Target, bacterial chloramphenicol acetyltransferase: MGFSSVGRNVMIHETANIVGAHRISLGDNVRIDEFVTIKASSLIAIGSYIHIAGSSYLAATESLKLSDFVGLSHGVKIFCGSDDYSGQTLTNPTVPSAYRSVKQAPVLIGRHVIIGAGSVILPGVEIAEGCAIGALSLVVQSLEPWGIYGGVPVRRLKDRKRDLLVLEGRLRAELA

Starting nanobody (VHH), numbered sequentially along the chain: EVQLVESGGGLVQAGGSLRLSCVASGITLRSYGPAWYRQPPGNERDWVATIGYLGPRYADSVKGRFTVSRDNAKNTLYLQMNSLEPEDTATYYCWDQWNEIWGQGTLVTVSS

The predicted pose of the binder on its target:
């Protein structure tokens, strides 16, 4: 694959389509399932204890970070680029670039974030540590930590419990 | 060797000000993502402020009183803390999300 770095216990399904592997770093204990697409036109840093479930699509035209313990459920889509939907310019990649205005911005996904199936993450979004995002959600703005979010567009539904941090501590101690 | 080193903590009276610094070595802090967290005595570590891609972001409890900033030439993240309250007493930590590295912390004590 030619990754810039890769840890232990990395399992990538044979049907996954990974473009630009030399711009991708992977930690330990990473599982990338069937028909996942990862396109690294810029740097992608993937931590440890990561699951990217089947049919998810990650397009990094700007930097993308998946921190430790991130889970992407089936069909999650992360875009670091977007056309101009206002009607001020022409759109899509078949049109010469002089006539288009494409927003490109990074996406940062914090530790212990879990993103429900079919959800869409837009350019420039920073999802802070501990967020849980419900299925079929549209994340258009950065989210504050330890919230449960959902909807189109997302909003905070309630606080997420942090009990899992104790279990993380036990896991790390057993591995030491 | 990659590390984050906080400084500037100390004892201050309510209403006072402090400026914390976090110097990175072995890495270059990215333009966005660096953050401050704090851990009050006997409590969990809570988010305080982040240099976000679209500008600084703050927890509700510190908005209007704290300012996060950075100096690229010095590879340093700052937290200016004004109008300090006893509830701000905590160990303050620098966080680099990209490399997932915490600093050692610097203690801030706000007395009544």
């Amino acid at each position: 694959m030619g990754f810039s770095s890769v840890g232990r216990n990395v399992m990538i399904h044979e049907t996954a389509n990974i473009v630009g592997a030399h711009r991708i770093s992977l930690g330990d204990n990473v599982r990338i399932d069937e028909f996942v697409t990862i396109k690294a036109s810029s740097l992608i840093a993937i931590g440890s204890y990561i699951h990217i479930a089947g049919s998810s699509y990650l397009a990094a035209t700007e930097s993308l970070k998946l921190s430790d313990f991130v889970g992407l459920s089936h069909g999650v889509k992360i875009f670091c680029g977007s056309d101009d939907y206002s009607g001020q310019t022409l759109t899509n990649p078949t049109v010469p670039s002089a006539y288009r205005s494409v927003k490109q911005a990074p996406v940062l996904i914090g530790r212990h974030v879990i993103i429900g199936a079919g959800s869409v993450i837009l350019p420039g979004v920073e999802i802070a540590e501990g967020c849980a995002i419900g299925a079929l959600s549209l994340v258009v703005q950065s989210l504050e930590p330890w919230g449960i979010y959902g909807g189109v567009p997302v909003r905070r539904l309630k606080d997420r419990k942090r009990d899992l941090l104790v279990l993380e501590g036990r896991l790390r101690a057993e591995l030491a | 060797e990659v590390q984050l080193v906080e400084s500037g903590g100390g004892l201050v009276q309510a209403g006072g000000s402090l400026r914390l610094s976090c110097v990175a070595s072995g890495i270059t802090l990215r333009s966005y993502g660096p953050a401050w967290y704090r851990q009050p005595p006997g409590n969990e570590r809570d988010w305080v402020a982040t240099i976000g891609y679209l500008g600084p972001r703050y927890a509700d409890s510190v908005k209007g009183r704290f300012t996060v900033s950075r100096d690229n030439a010095k590879n340093t993240l700052y937290l200016q803390m004004n109008s300090l309250e006893p509830e701000d007493t905590a160990t303050y930590y620098c966080w680099d999300q990209w490399n997932e590295i915490w600093g050692q912390g610097t203690l801030v004590t706000v007395s009544s």

All structures and binding effects here were predicted rather than measured, and experiments might show otherwise.

## Mutant 1: positions 30 and 97

Arg30Pro + Gln97Phe left predicted binding about the same as for the starting nanobody, the initial baseline. In CDR1, proline gave up the hydrogen bond from Arg30 to target Ser63. In CDR3, Gln97 had rested against target Leu108, whereas the larger phenylalanine also reached Ile109, Gly110 and Glu126. The loss and gain may have cancelled, or both may have mattered little. Neither edit was kept.

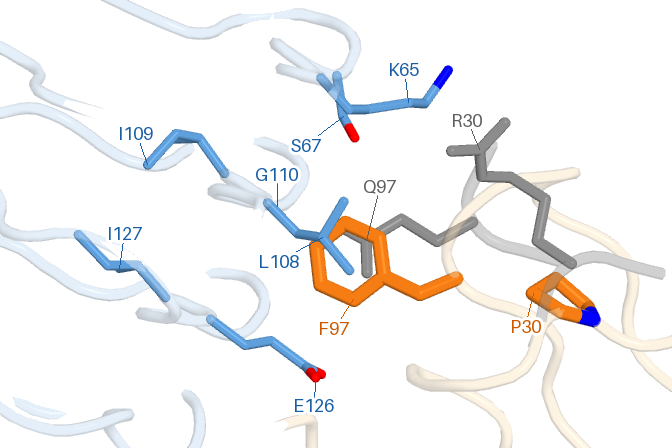
Arg30Pro + Gln97Phe, with old side chains gray, new ones orange and target residues, including Leu108, Ile109 and Glu126, blue. Dashes in these pictures mark polar contacts in a single prediction; the text counts only contacts that most of the models share.

## Mutant 2: positions 30 and 97

With Arg30Pro + Gln97Arg, predicted binding was much weaker, and the pair was discarded. The nanobody could not be placed reliably, so its new contacts were unknown. Only position 97 differed from mutant 1, suggesting that a positive charge was poorly suited beside the target's nonpolar Leu108 and near its positive Lys65.

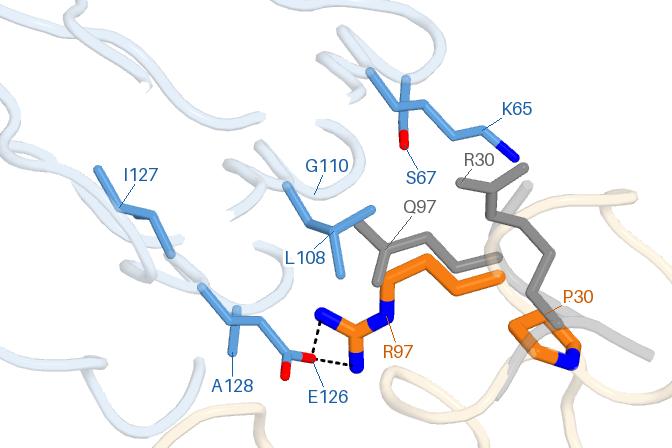
Arg30Pro + Gln97Arg, with target Lys65, Leu108 and Glu126.

## Mutant 3: position 100

Glu100Ile was predicted to be strongly deleterious and was not retained. This CDR3 glutamate had formed a salt bridge with target Lys65 and a hydrogen bond to the backbone of target Asp68, despite the nearby like charge. Isoleucine could supply neither bond, a likely reason for the decline, although no dependable complex was available to check this.

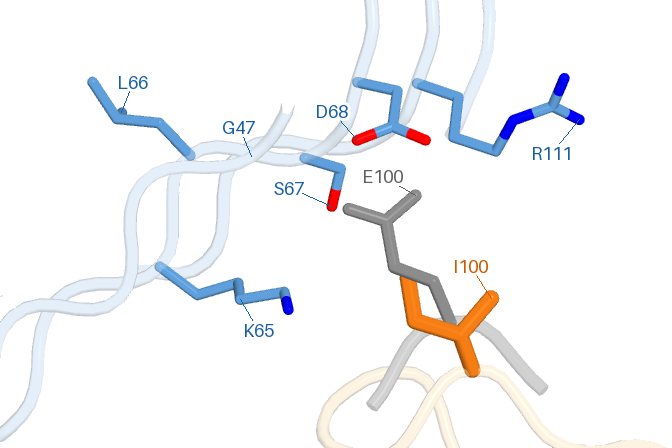
Glu100Ile, with target Lys65, Ser67, Asp68 and Arg111.

## Mutant 4: position 32

Tyr32Phe was predicted to be neutral, and the baseline stood. Both rings at this CDR1 position lay against target Pro106 and Leu108, suggesting that the hydroxyl was dispensable. Elsewhere, binder Gly33 gained a backbone hydrogen bond to target Glu126, while binder Asp46 lost its salt bridge with target Arg162.

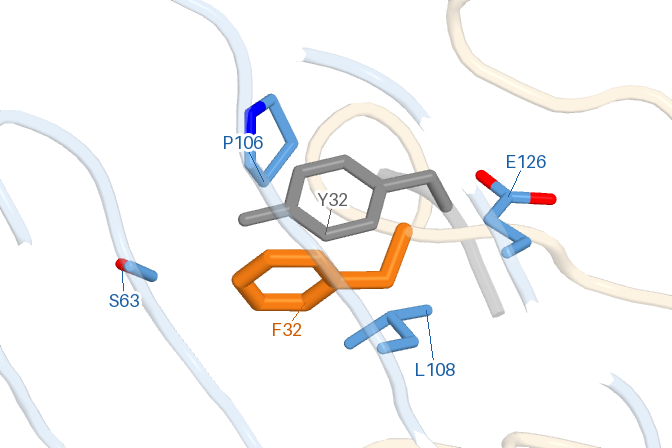
Tyr32Phe, with target Pro106 and Leu108.

## Mutant 5: positions 53 and 58

Predicted affinity was essentially unchanged by Tyr53Ser + Tyr58His in CDR2, and neither edit was adopted. Tyr53 had covered target Ala105 and Pro106, which the small serine only grazed. Tyr58 had been marginally in reach of target Glu144, and histidine made no lasting contact. Neither tyrosine appeared essential, though new contacts, such as binder Leu54 against target Gly124, may have compensated.

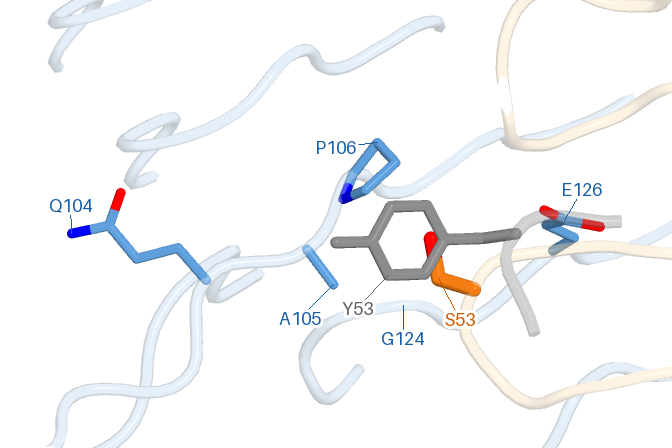
Tyr53Ser, with target Ala105, Pro106, Gly124 and Glu126.

## Mutant 6: position 31

Ser31Pro increased predicted affinity, and this mutant became the baseline. Neither residue at this CDR1 position engaged the target consistently. Elsewhere, binder Glu100 gained contact with target Arg111, and binder Tyr53 lost its backbone hydrogen bond to target Glu126. Proline restricts backbone motion and may have steadied the loop, but the contacts offered no direct explanation.

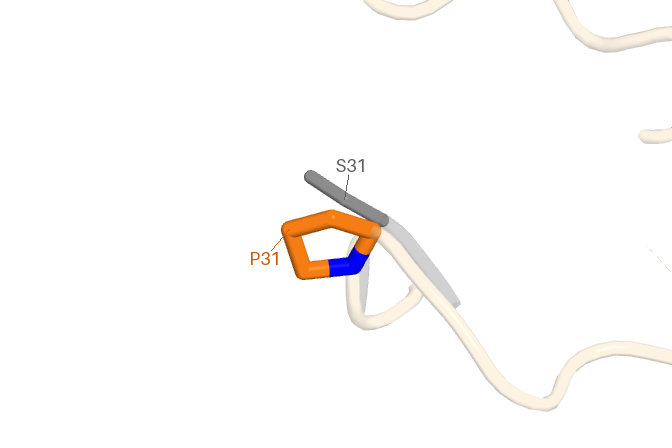
Ser31Pro, with no target residue near enough to be shown.

## Mutant 7: position 33

Gly33Gln made the modelled interaction much weaker and was rejected. In CDR1, glycine had only brushed target Leu108 and Glu126. Glutamine pressed against that leucine, but binder framework residues Glu44, Arg45 and Asp46 lost contacts with target Arg162. Adding a long side chain in a tight space may have shifted the whole nanobody.

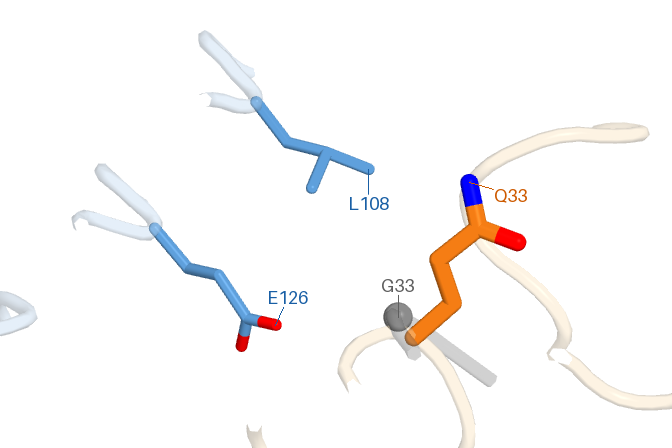
Gly33Gln, with target Leu108 and Glu126.

## Mutant 8: positions 30 and 95

Arg30Pro + Trp95Phe sharply decreased predicted affinity, so the baseline was kept. The hydrogen bond to target Ser63 again disappeared. In CDR3, Trp95 had leaned on target Arg111, a pairing that can provide cation–π attraction, and the smaller phenylalanine did not maintain the contact. This loss was a plausible cause, but Arg30Pro now placed a proline directly before binder Pro31, so either edit could have contributed.

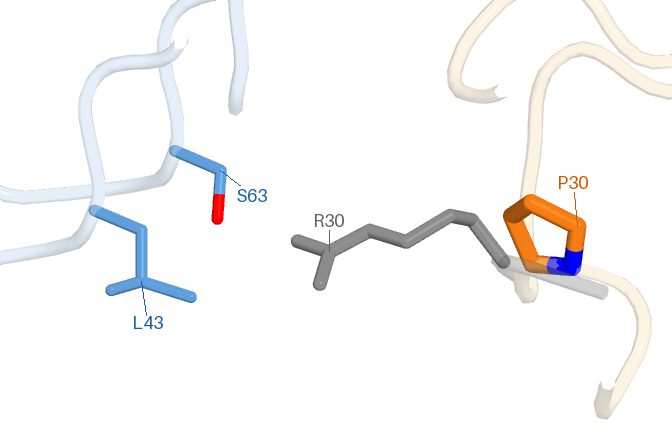
Arg30Pro, with target Leu43 and Ser63.

## Mutant 9: positions 53 and 100

For Tyr53Asp + Glu100Leu, predicted binding was far weaker, and both edits were dropped. No reliable bound arrangement emerged. In the baseline, Glu100 formed salt bridges with target Lys65 and Arg111, which leucine could not make, echoing Glu100Ile. Aspartate may have added a penalty by replacing the ring beside target Ala105, Pro106 and Gly124 with a charge.

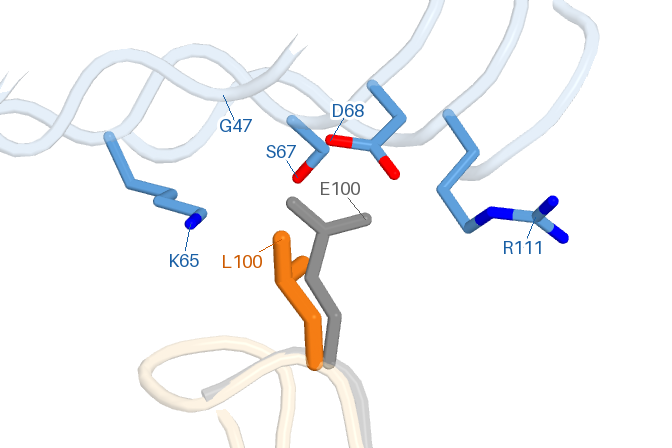
Glu100Leu, with the mutant overlaid on the baseline's pose beside target Lys65, Asp68 and Arg111.

## Mutant 10: positions 34 and 97

The modelled interaction became much stronger with Pro34Leu + Gln97Met, and both edits joined Ser31Pro in the baseline. Met97 kept the contact with target Leu108 and added Ile109, a good match for a flexible, nonpolar side chain. Position 34 in CDR1 had no persistent target contact before or after.

Binder Tyr32 also gained contact with target Leu108, and the backbones of binder Gly33 and Tyr53 formed hydrogen bonds to target Glu126. Replacing Pro34 may have let the neighbouring backbone settle, but neither edit was tested alone.

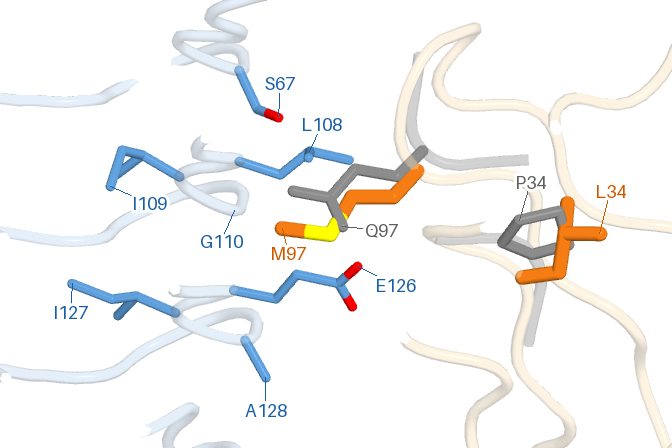
Pro34Leu + Gln97Met, with target Leu108, Ile109 and Glu126.

## Mutant 11: position 32

Tyr32Asp greatly decreased predicted affinity and was not carried forward. The tyrosine ring had sat against target Pro106 and Leu108, which aspartate scarcely reached. A short, charged side chain was probably a poor partner for this nonpolar patch, where phenylalanine had earlier been tolerated. Binder Arg57 also lost its salt bridge with target Glu126, and binder Trp95 its contact with target Arg111.

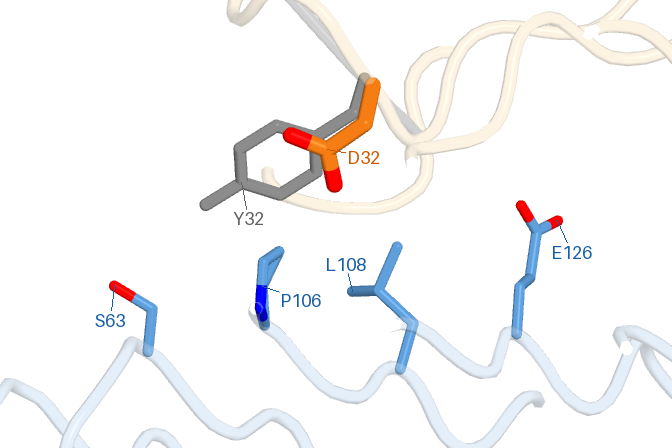
Tyr32Asp, with target Pro106 and Leu108.

## Mutant 12: position 53

After Tyr53Trp, the modelled interaction was about as strong as before, and the baseline remained. Tryptophan preserved the contacts with target Ala105 and Pro106 and the backbone hydrogen bond to target Glu126. It also reached target Gly124, while binder Arg57 lost its salt bridge. Together with mutant 5, this suggested considerable tolerance of side-chain size here.

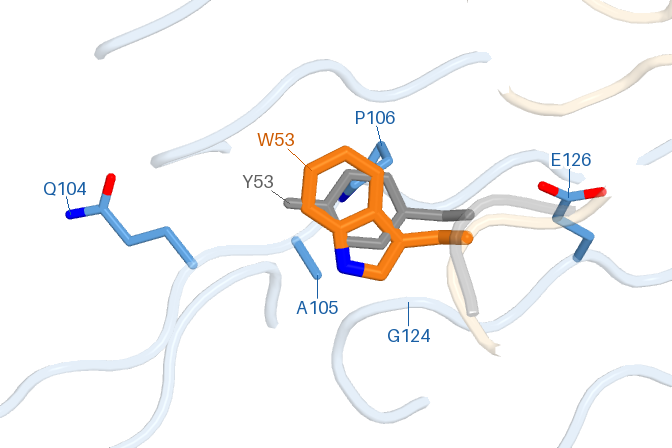
Tyr53Trp, with target Ala105, Pro106, Gly124 and Glu126.

## Mutant 13: positions 33 and 57

Gly33Lys + Arg57Leu was predicted to be highly deleterious and was set aside. Lys33 met target Leu108 but lacked glycine's backbone hydrogen bond to target Glu126. In CDR2, Leu57 stayed against target Ser142 but could not replace arginine's salt bridge with that same glutamate. Framework contacts with target Arg162 were lost, as with Gly33Gln, hinting that bulk at position 33 contributed.

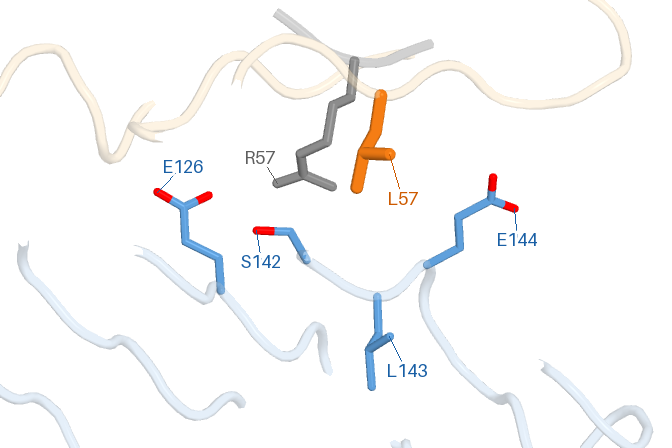
Arg57Leu, with target Glu126, Ser142 and Glu144.

## Mutant 14: positions 51 and 98

Predicted binding was much weaker with Ile51Leu + Trp98Asn, and neither edit was kept. Position 51 in CDR2 only skimmed target Glu126 in either form. Trp98 in CDR3, however, had spread across target Leu43, Ala45, Ser63, Leu64 and Lys65, with a backbone hydrogen bond to that lysine. The small, polar asparagine contacted only target Leu108, making the loss of the broad indole surface the likelier cause.

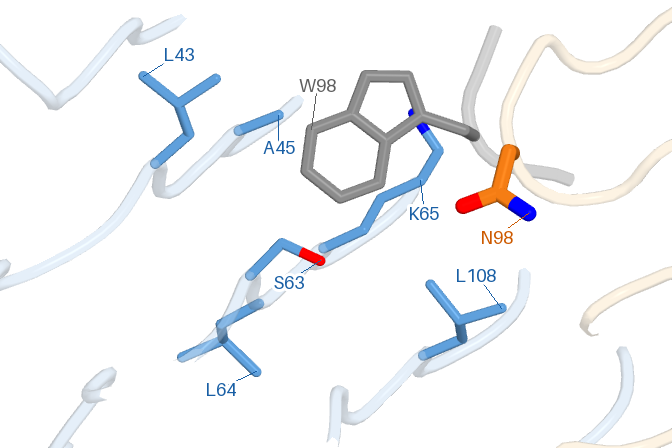
Trp98Asn, with target Leu43, Ala45, Leu64, Lys65 and Leu108.

## Mutant 15: positions 33 and 57

Gly33Ser + Arg57Lys decreased predicted affinity, leaving the baseline in place. Serine kept the backbone hydrogen bond to target Glu126 and also bonded to it through its side chain. Lysine still touched target Ser142 but, despite its charge, lost the salt bridge with target Glu126, perhaps through shorter reach. Binder Tyr32 and Trp95 lost their target contacts too, and these losses apparently outweighed serine's added bond.

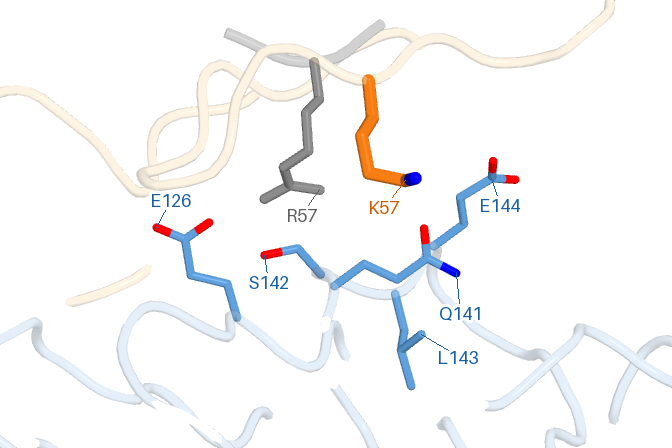
Arg57Lys, with target Glu126, Gln141 and Ser142.

## Final design and target preferences

The best design was mutant 10, carrying Ser31Pro + Pro34Leu + Gln97Met. Its predicted binding was much stronger than the starting nanobody's, and its interface was modelled with confidence.

Final sequence: EVQLVESGGGLVQAGGSLRLSCVASGITLRPYGLAWYRQPPGNERDWVATIGYLGPRYADSVKGRFTVSRDNAKNTLYLQMNSLEPEDTATYYCWDMWNEIWGQGTLVTVSS

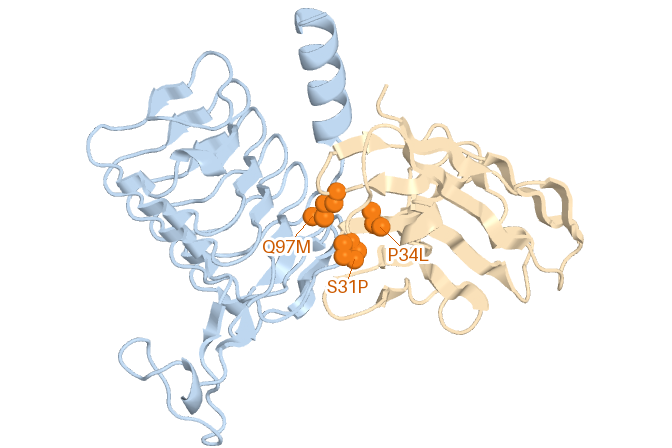
The final complex, with the target pale blue, the binder pale orange and side chains that differ from the start as orange spheres.

The predictions favored a binder that covered the target's nonpolar patches: an aromatic ring at position 32 against target Pro106 and Leu108, tryptophan at 98 over the surface around target Leu43 and Ala45, and methionine at 97 against target Leu108 and Ile109. The methionine's benefit was seen only together with binder Leu34, which, like Pro31, may have acted through the shape of CDR1.

The target's charged residues were best matched, in the models, by binder Glu100 at target Lys65 and Arg111, and probably by binder Trp95 at target Arg111 and binder Arg57 at target Glu126. Binder residues 44 to 46 engaged target Arg162, although some of these contacts were lost in neutral mutants. Binder position 53 accepted both smaller and larger uncharged side chains.

The predictions argued against aliphatic residues at binder position 100, aspartate at 32, arginine at 97 and long side chains in place of Gly33. On the less direct evidence of paired edits, they also disfavored shrinking Trp95 or Trp98 and replacing Arg57.